Q: What surface does the nanobody cover on this target, a Sordariomycetes (S)-ureidoglycine aminohydrolase cupin domain-containing protein?

Target: MVFETRPRSDVFKVDATPGVPHVWYTEIFGSPATDSIKNPLTAAYLRIDKGPPVSPPVYAFDEAGIVIEGEVNFTDEAGNFATLYKGDTFLIRRGSKMIVSSNRHGVIFKCETQFMGQEIEVKVLGKSNL

Starting nanobody: QVQLQESGGGLVQPGGSLRLSCAASGFIGSIRIMRWYRQAPGEEREFVAFIDLEFPFTNYADSVKGRFTISRDNGKNTLYLQMNSLKPEDTAVYFCVAVTTTGDQSWGQGTQVTVSS

The predicted pose of the binder on its target:
């Protein structure tokens, strides 16, 4: 087929991110790493519940997306901040170091300029200095 | 409108300490992030530190890690910057910045810190 679809109902049938029980990341579809193409694309959902802020590695790709449910906070390393609600869109450029949280619950649909299946280690922030 | 007033700047010898304060007034209930920036003569403004008021975590520029500590009082009224082991390179005007939940920023007028023998 020249197009693919995935039902919304399947997105949350995944385990939470290892070590981060309030975050779920699901690749929906995109460019398999076995393809030799110049312009890869991966579509994904991110769900984040209220909890300690999390930080993915420095972005090696561009990412654009939209909040489809609830609210999501974006903070950068310098403390620039925005809360995005349902319908709000965003762009995160390669080289960015982002901090993500929710005051309650949030779901993002996003597209990333990378191949599927890349492992990403997410750090939990805000732990006590004790 | 959020209004910010810095204080505690001054002249100090290398290796010395200062504590900066920032008093916030006006509509402070929406403040999410409090920050310190600094600007040396002829330089761009440089990030120093921030504190998230909802999720208690902080971040620092590499140049000040281990020497500076950002903190606040109960509520959102006063922000502090404890500066230890000061170096001549820390000489700058230090600005307090408040960032609201909508991402709007308010800046103080700054306080001068001069580190000189």
């Amino acid at each position: 087929m020249v197009f693919e679809t995935r039902p919304r109902s399947d997105v949350f049938k995944v385990d939470a991110t290892p070590g981060v029980p309030h975050v779920w990341y699901t690749e929906i579809f995109g460019s398999p790493a076995t393809d030799s193409i110049k312009n890869p694309l991966t579509a994904a959902y991110l769900r984040i519940d209220k909890g300690p802020p999390v930080s993915p590695p420095v972005y090696a790709f561009d990412e654009a997306g939209i909040v489809i449910e609830g609210e999501v906070n974006f903070t950068d390393e310098a403390g620039n901040f925005a809360t995005l609600y349902k319908g709000d869109t965003f762009l995160i450029r390669r080289g960015s170091k982002m901090i993500v949280s929710s005051n309650r619950h949030g779901v993002i649909f996003k597209c990333e300029t990378q191949f599927m299946g890349q492992e990403i280690e997410v750090k939990v922030l805000g732990k006590s200095n004790l | 409108q959020v209004q910010l007033q810095e204080s505690g700047g001054g002249l100090v010898q290398p290796g010395g300490s200062l504590r900066l304060s920032c008093a916030a007034s006006g509509f402070i209930g929406s403040i999410r992030i409090m920050r310190w920036y600094r600007q040396a003569p002829g330089e761009e403004r440089e990030f120093v530190a921030f504190i998230d008021l909802e999720f208690p975590f902080t971040n620092y520029a590499d140049s000040v890690k281990g020497r500076f500590t950002i903190s606040r009082d109960n509520g959102k009224n006063t922000l502090y910057l404890q500066m230890n082991s000061l170096k001549p390179e820390d000489t700058a005007v230090y600005f307090c910045v408040a960032v609201t939940t909508t991402g709007d920023q308010s800046w103080g007028q700054g306080t001068q810190v001069t580190v000189s023998s």

A: It covers the target's strands and turn from Thr75 to Phe81, and a neighboring patch around Pro53, Ile99 and Ser101. Numbering runs sequentially along each chain, not by an antibody scheme. All structures and effects on binding here come from computation, not experiment.

Q: In the binder's CDR2, Pro56 only grazes target Gly126. What does P56D do?

A: Predicted binding is stronger, and this variant becomes the parent sequence. Asp56 lies against target Lys127, whose positive charge probably suits the carboxylate.

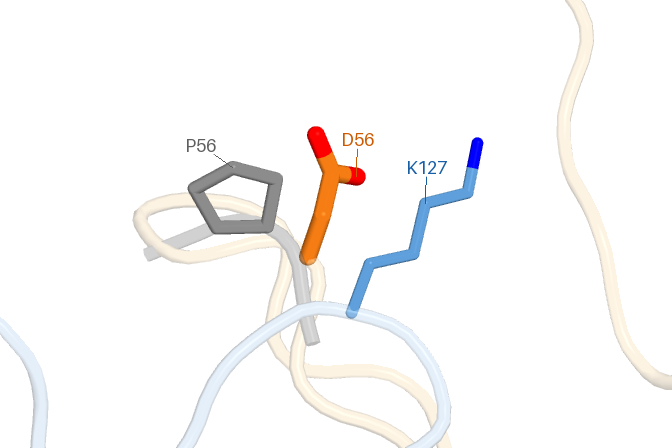
P56D beside target Lys127, with the old side chain gray, the new one orange and the target blue. Here and below, any dashes link polar atoms that lie close in one sampled model; the text follows the consensus of the predictions, so the two can differ.

Q: Binder Phe57 rests on target Ile99, Leu125 and Asn129, while Gly103 in CDR3 brushes target Phe81. What about F57I/G103D?

A: The modelled interaction gets weaker. No reliable pose emerges, and this pair alone cannot show which swap is responsible.

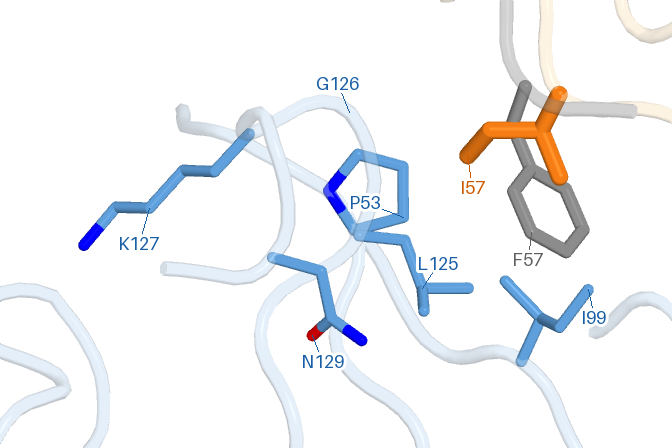
F57I near target Pro53, Ile99, Leu125 and Asn129.

Q: F50L/F57G changes that same Phe57 along with CDR2's Phe50, which covers target Thr75, Glu77, Ala78 and Gly79. How does it fare?

A: It is strongly disfavored by the calculation and cannot be placed with confidence. Losing both rings probably removes much of the buried surface.

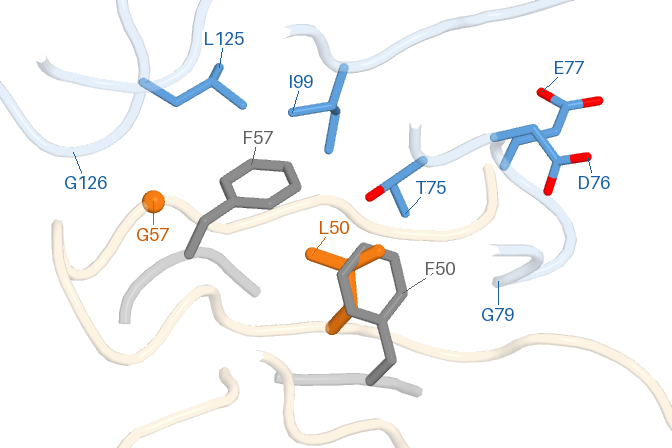
F50L/F57G near target Thr75, Glu77, Ile99 and Leu125.

Q: Asn59 in CDR2 hydrogen-bonds to the backbone of target Glu77 and touches target Leu130. What happens with N59T?

A: Predicted binding is far weaker, with no dependable pose. Threonine is polar too, but presumably cannot reach the backbone as the amide does.

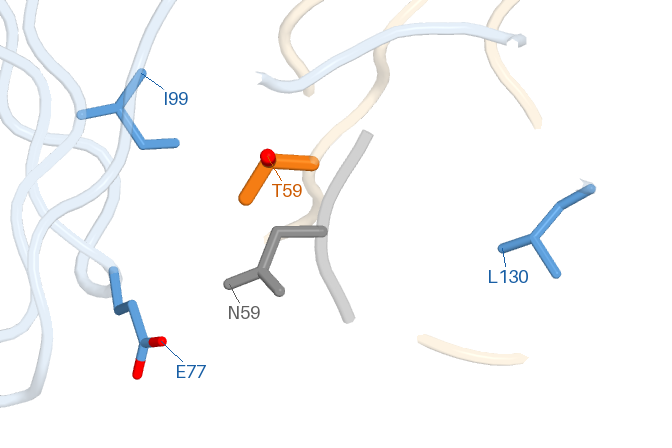
N59T near target Glu77, Ile99 and Leu130.

Q: Ile33 in CDR1 sits on target Gly79 and Phe81. What about I33G/D56Q/F57Q, which also changes the partners of target Lys127 and Leu125?

A: The predicted effect is strongly negative, and the placement is uncertain. Lost hydrophobic packing is a plausible cause, though no single swap can be blamed.

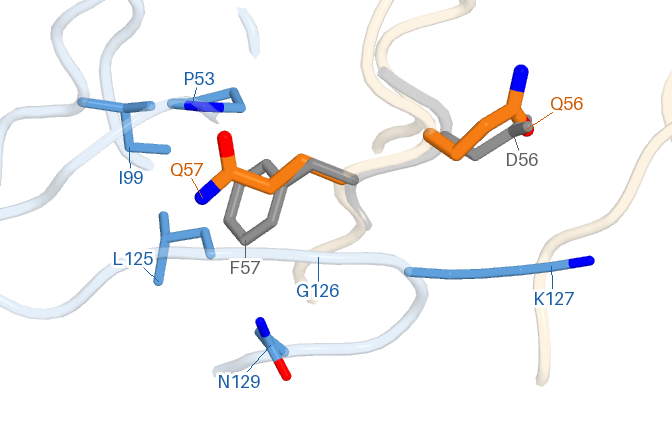
D56Q/F57Q laid onto the parent's pose, near target Ile99, Leu125 and Lys127.

Q: And F50V by itself, at the binder's ring over target Thr75 and the Glu77 turn?

A: This is expected to be a much weaker binder, and it finds no convincing pose. Valine is hydrophobic but probably too short to cover the turn.

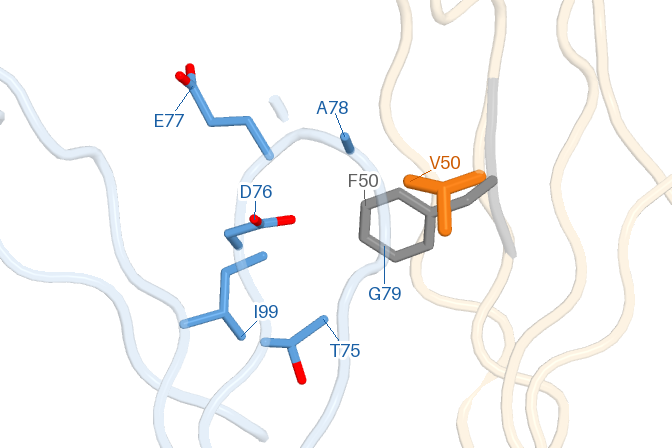
F50V laid onto the parent's pose, near target Thr75, Glu77, Ala78 and Gly79.

Q: What does G103D do alone, where the binder's glycine skims target Phe81?

A: Predicted binding weakens. There is no trustworthy pose to explain why, although a charge beside that ring may fit poorly. This swap could account for the loss with F57I/G103D.

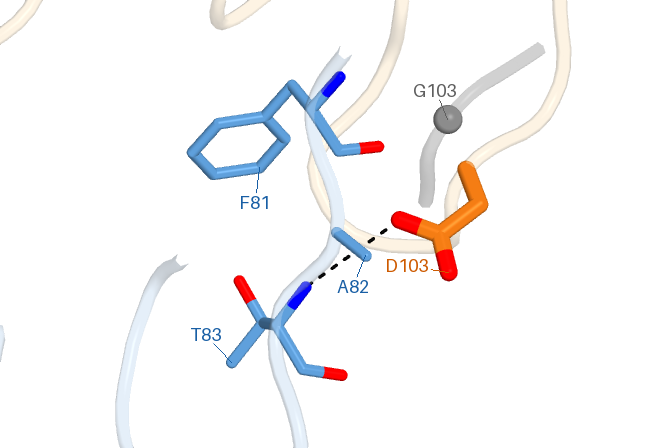
G103D near target Phe81, Ala82 and Thr83.

Q: In CDR2, Phe55 meets target Pro53 and Ser101, and Phe57 still meets target Ile99, Leu125 and Asn129. What comes of F55W/F57I?

A: The calculation favors it, and both swaps join P56D in the parent sequence. Trp55 spreads over target Gly51, Pro52 and Pro53, while Ile57 contacts target Pro53 and Leu125. Prolines stack well against broad aromatic rings, and the smaller isoleucine may leave room for that, but the gain belongs to the pair.

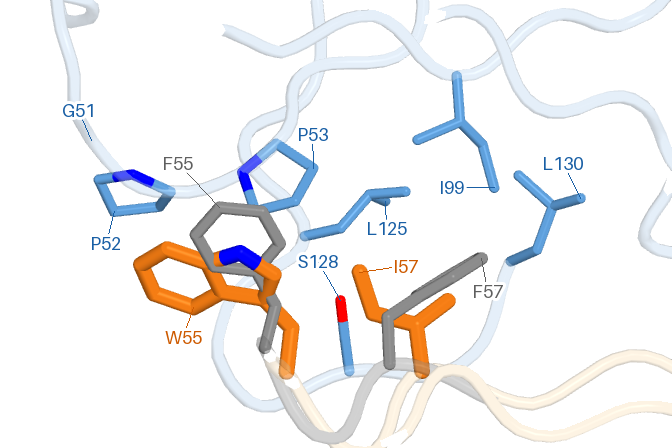
F55W/F57I near target Gly51, Pro52, Pro53 and Leu125.

Q: Thr58 in CDR2 lightly touches target Asn129 and Leu130, as Thr101 in CDR3 does target Phe81 and Thr83. What if they change along with Phe50 over the turn, in F50E/T58Q/T101L?

A: The modelled interaction gets much weaker, without a reliable pose. Replacing the ring with an acid near target Glu77 is a likely cause, though the other swaps may contribute.

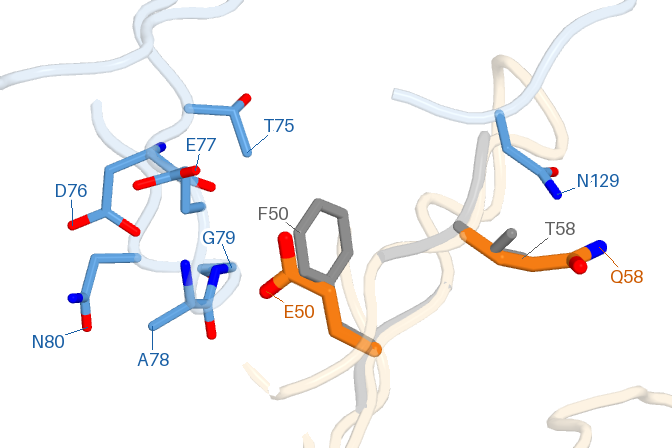
F50E/T58Q laid onto the parent's pose, near target Thr75, Glu77 and Asn129.

Q: Arg32 in CDR1 leans on target Phe81, and binder Asn59 holds the backbone of target Glu77. How does R32K/N59G do?

A: It is heavily disfavored by the calculation. Lys32 still leans on Phe81, but Gly59 hardly reaches Glu77, and binder Arg35 shifts its backbone partner from target Ala78 to Gly79. Together with N59T, this points to the missing asparagine.

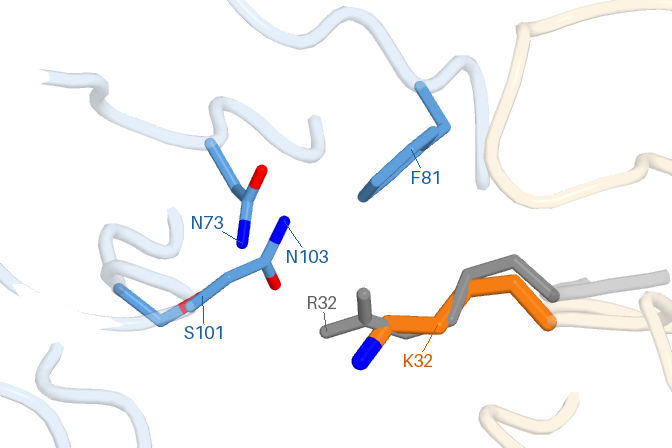
R32K near target Asn73, Phe81, Ser101 and Asn103.

Q: R32F/F50W/N59Q alters the binder's contacts with target Phe81, the turn and Leu130. What is the result?

A: The predicted effect is negative, and the nanobody sits differently. Phe32 now meets target Thr75, Lys97, Ile99 and Leu125; Trp50 meets target Val58, Glu77 and Lys97; and Gln59 grazes target Val58 and Gly95. The new side chains may not fit the original arrangement.

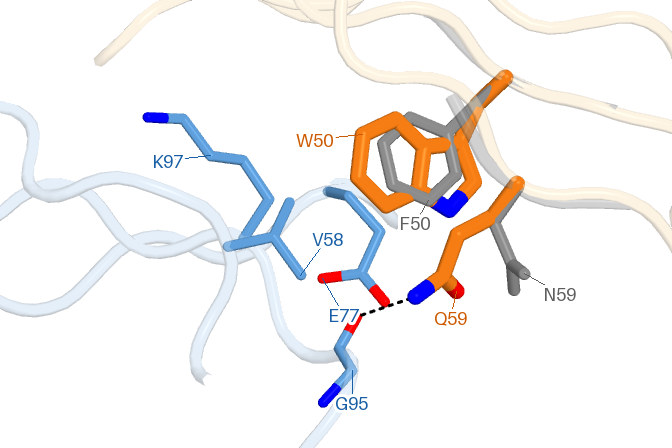
F50W/N59Q with the old binder laid onto the new pose, near target Val58, Glu77, Gly95 and Lys97.

Q: Ile28 in CDR1 has no lasting contact with the target. What about I28T?

A: Predicted binding is essentially unchanged, and the parent sequence keeps Ile28. Threonine makes no steady contact either, which likely explains the indifference.

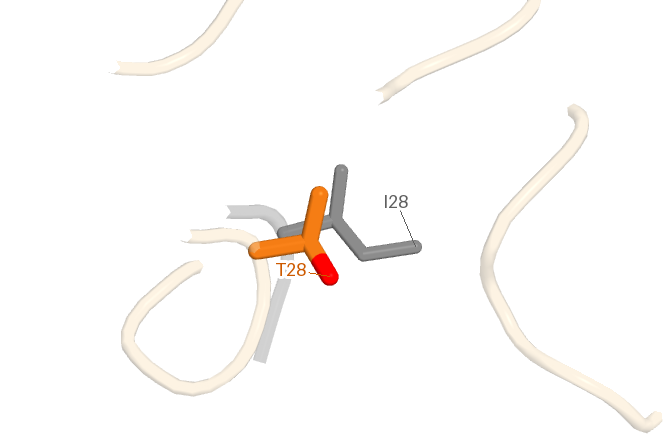
I28T, with no target residue close enough to draw.

Q: And F50S, at the binder's phenylalanine lying across the target's turn?

A: A far weaker binder is expected, with no settled pose. Like valine, the small serine presumably cannot replace the ring's flat face.

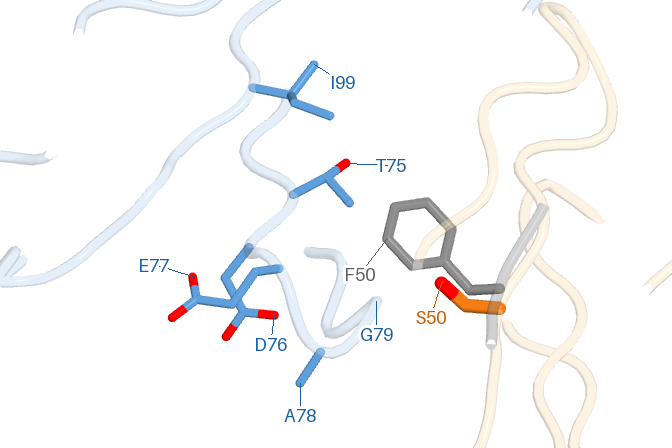
F50S near target Thr75, Glu77, Ala78 and Gly79.

Q: Glu54 in CDR2 has no steady partner, binder Thr58 brushes target Asn129 and Leu130, and binder Gly103 brushes target Phe81. What does E54K/T58Y/G103S do?

A: The modelled interaction gets stronger, and all three enter the parent sequence. Tyr58 pairs its backbone with those of target Ser128 and Leu130, lies against Ser128 and Asn129, and hydrogen-bonds to the Asn129 backbone. Ser103 bonds to the backbone of target Phe81, Lys54 just reaches target Asn103, and binder Asp56 regains its packing against target Lys127. Strand-like pairing with the target's tail may be the main benefit, but no swap is isolated.

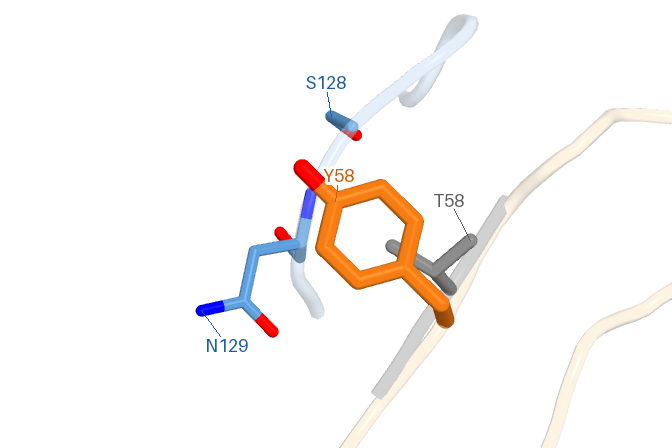
T58Y beside target Ser128 and Asn129.

Q: Binder Trp55 covers target Gly51 to Pro53, and Asp56 now touches target Lys127 and pairs backbones with target Ser128. How about W55R/D56Q?

A: Predicted binding is much weaker, and no pose is dependable. Giving up both the ring on the prolines and the acid beside the lysine is the probable cost.

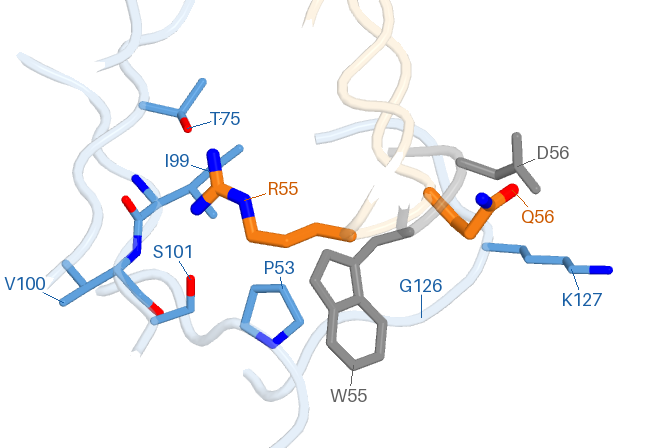
W55R/D56Q laid onto the parent's pose, near target Pro53, Ile99, Ser101 and Lys127.

Q: W55Y/Y58T/Q105E changes that tryptophan, the tyrosine on the target's tail, and CDR3's Gln105, which by now has no steady contact. What follows?

A: The calculation strongly disfavors it. Tyr55 keeps only target Pro53, Thr58 and Glu105 merely graze target Ser128 and Asn80 respectively, and binder Asp56 loses its backbone bond to Ser128. The hold on both prolines and tail appears to loosen.

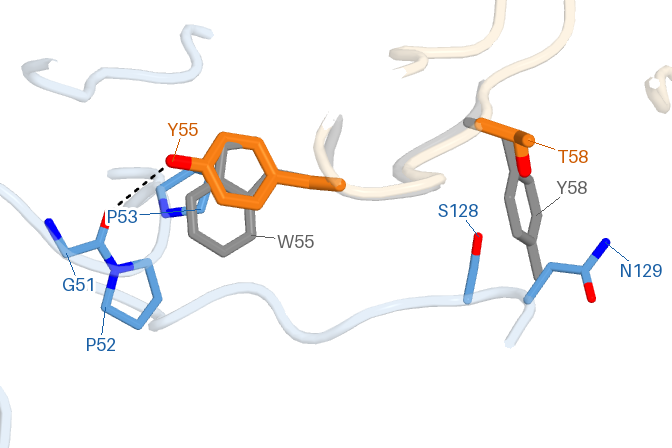
W55Y/Y58T near target Gly51, Pro52, Pro53, Ser128 and Asn129.

Q: Which design comes out best overall?

A: The one carrying E54K/F55W/P56D/F57I/T58Y/G103S. Its predicted binding is far stronger than the start's, and its modelled interface is moderately confident.

Its sequence: QVQLQESGGGLVQPGGSLRLSCAASGFIGSIRIMRWYRQAPGEEREFVAFIDLKWDIYNYADSVKGRFTISRDNGKNTLYLQMNSLKPEDTAVYFCVAVTTTSDQSWGQGTQVTVSS

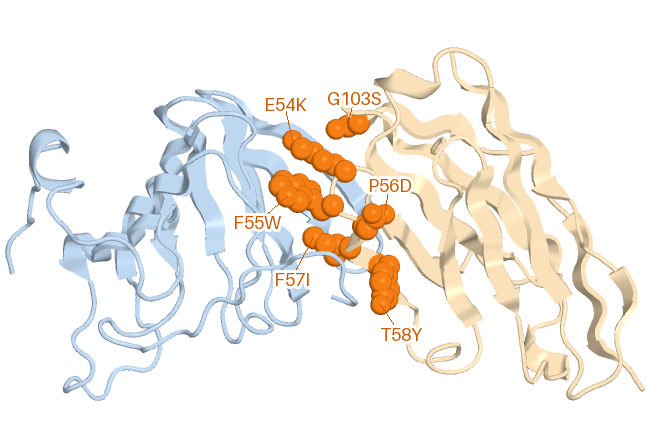
The final complex, target pale blue and binder pale orange, with side chains that differ from the start as orange spheres.

Q: So what does this target want from a binder?

A: Over the target's turn, the predictions favor the flat ring of binder Phe50 and the amide of Asn59. Binder Ile33, Arg35 and framework Phe47 also contact this stretch, though none is varied alone. Along CDR2, they favor a broad aromatic at 55 on the target's prolines, paired with a hydrophobic residue at 57, and an acid at 56 beside target Lys127. Binder Tyr58 along the tail and Ser103 at the target's Phe81 backbone are favored as part of a group.

They disfavor small side chains at binder position 50, threonine at 59 and aspartate at 103, as well as combinations that remove Asn59, put a charge at 50 or 55, or strip the hydrophobic side chain from 57.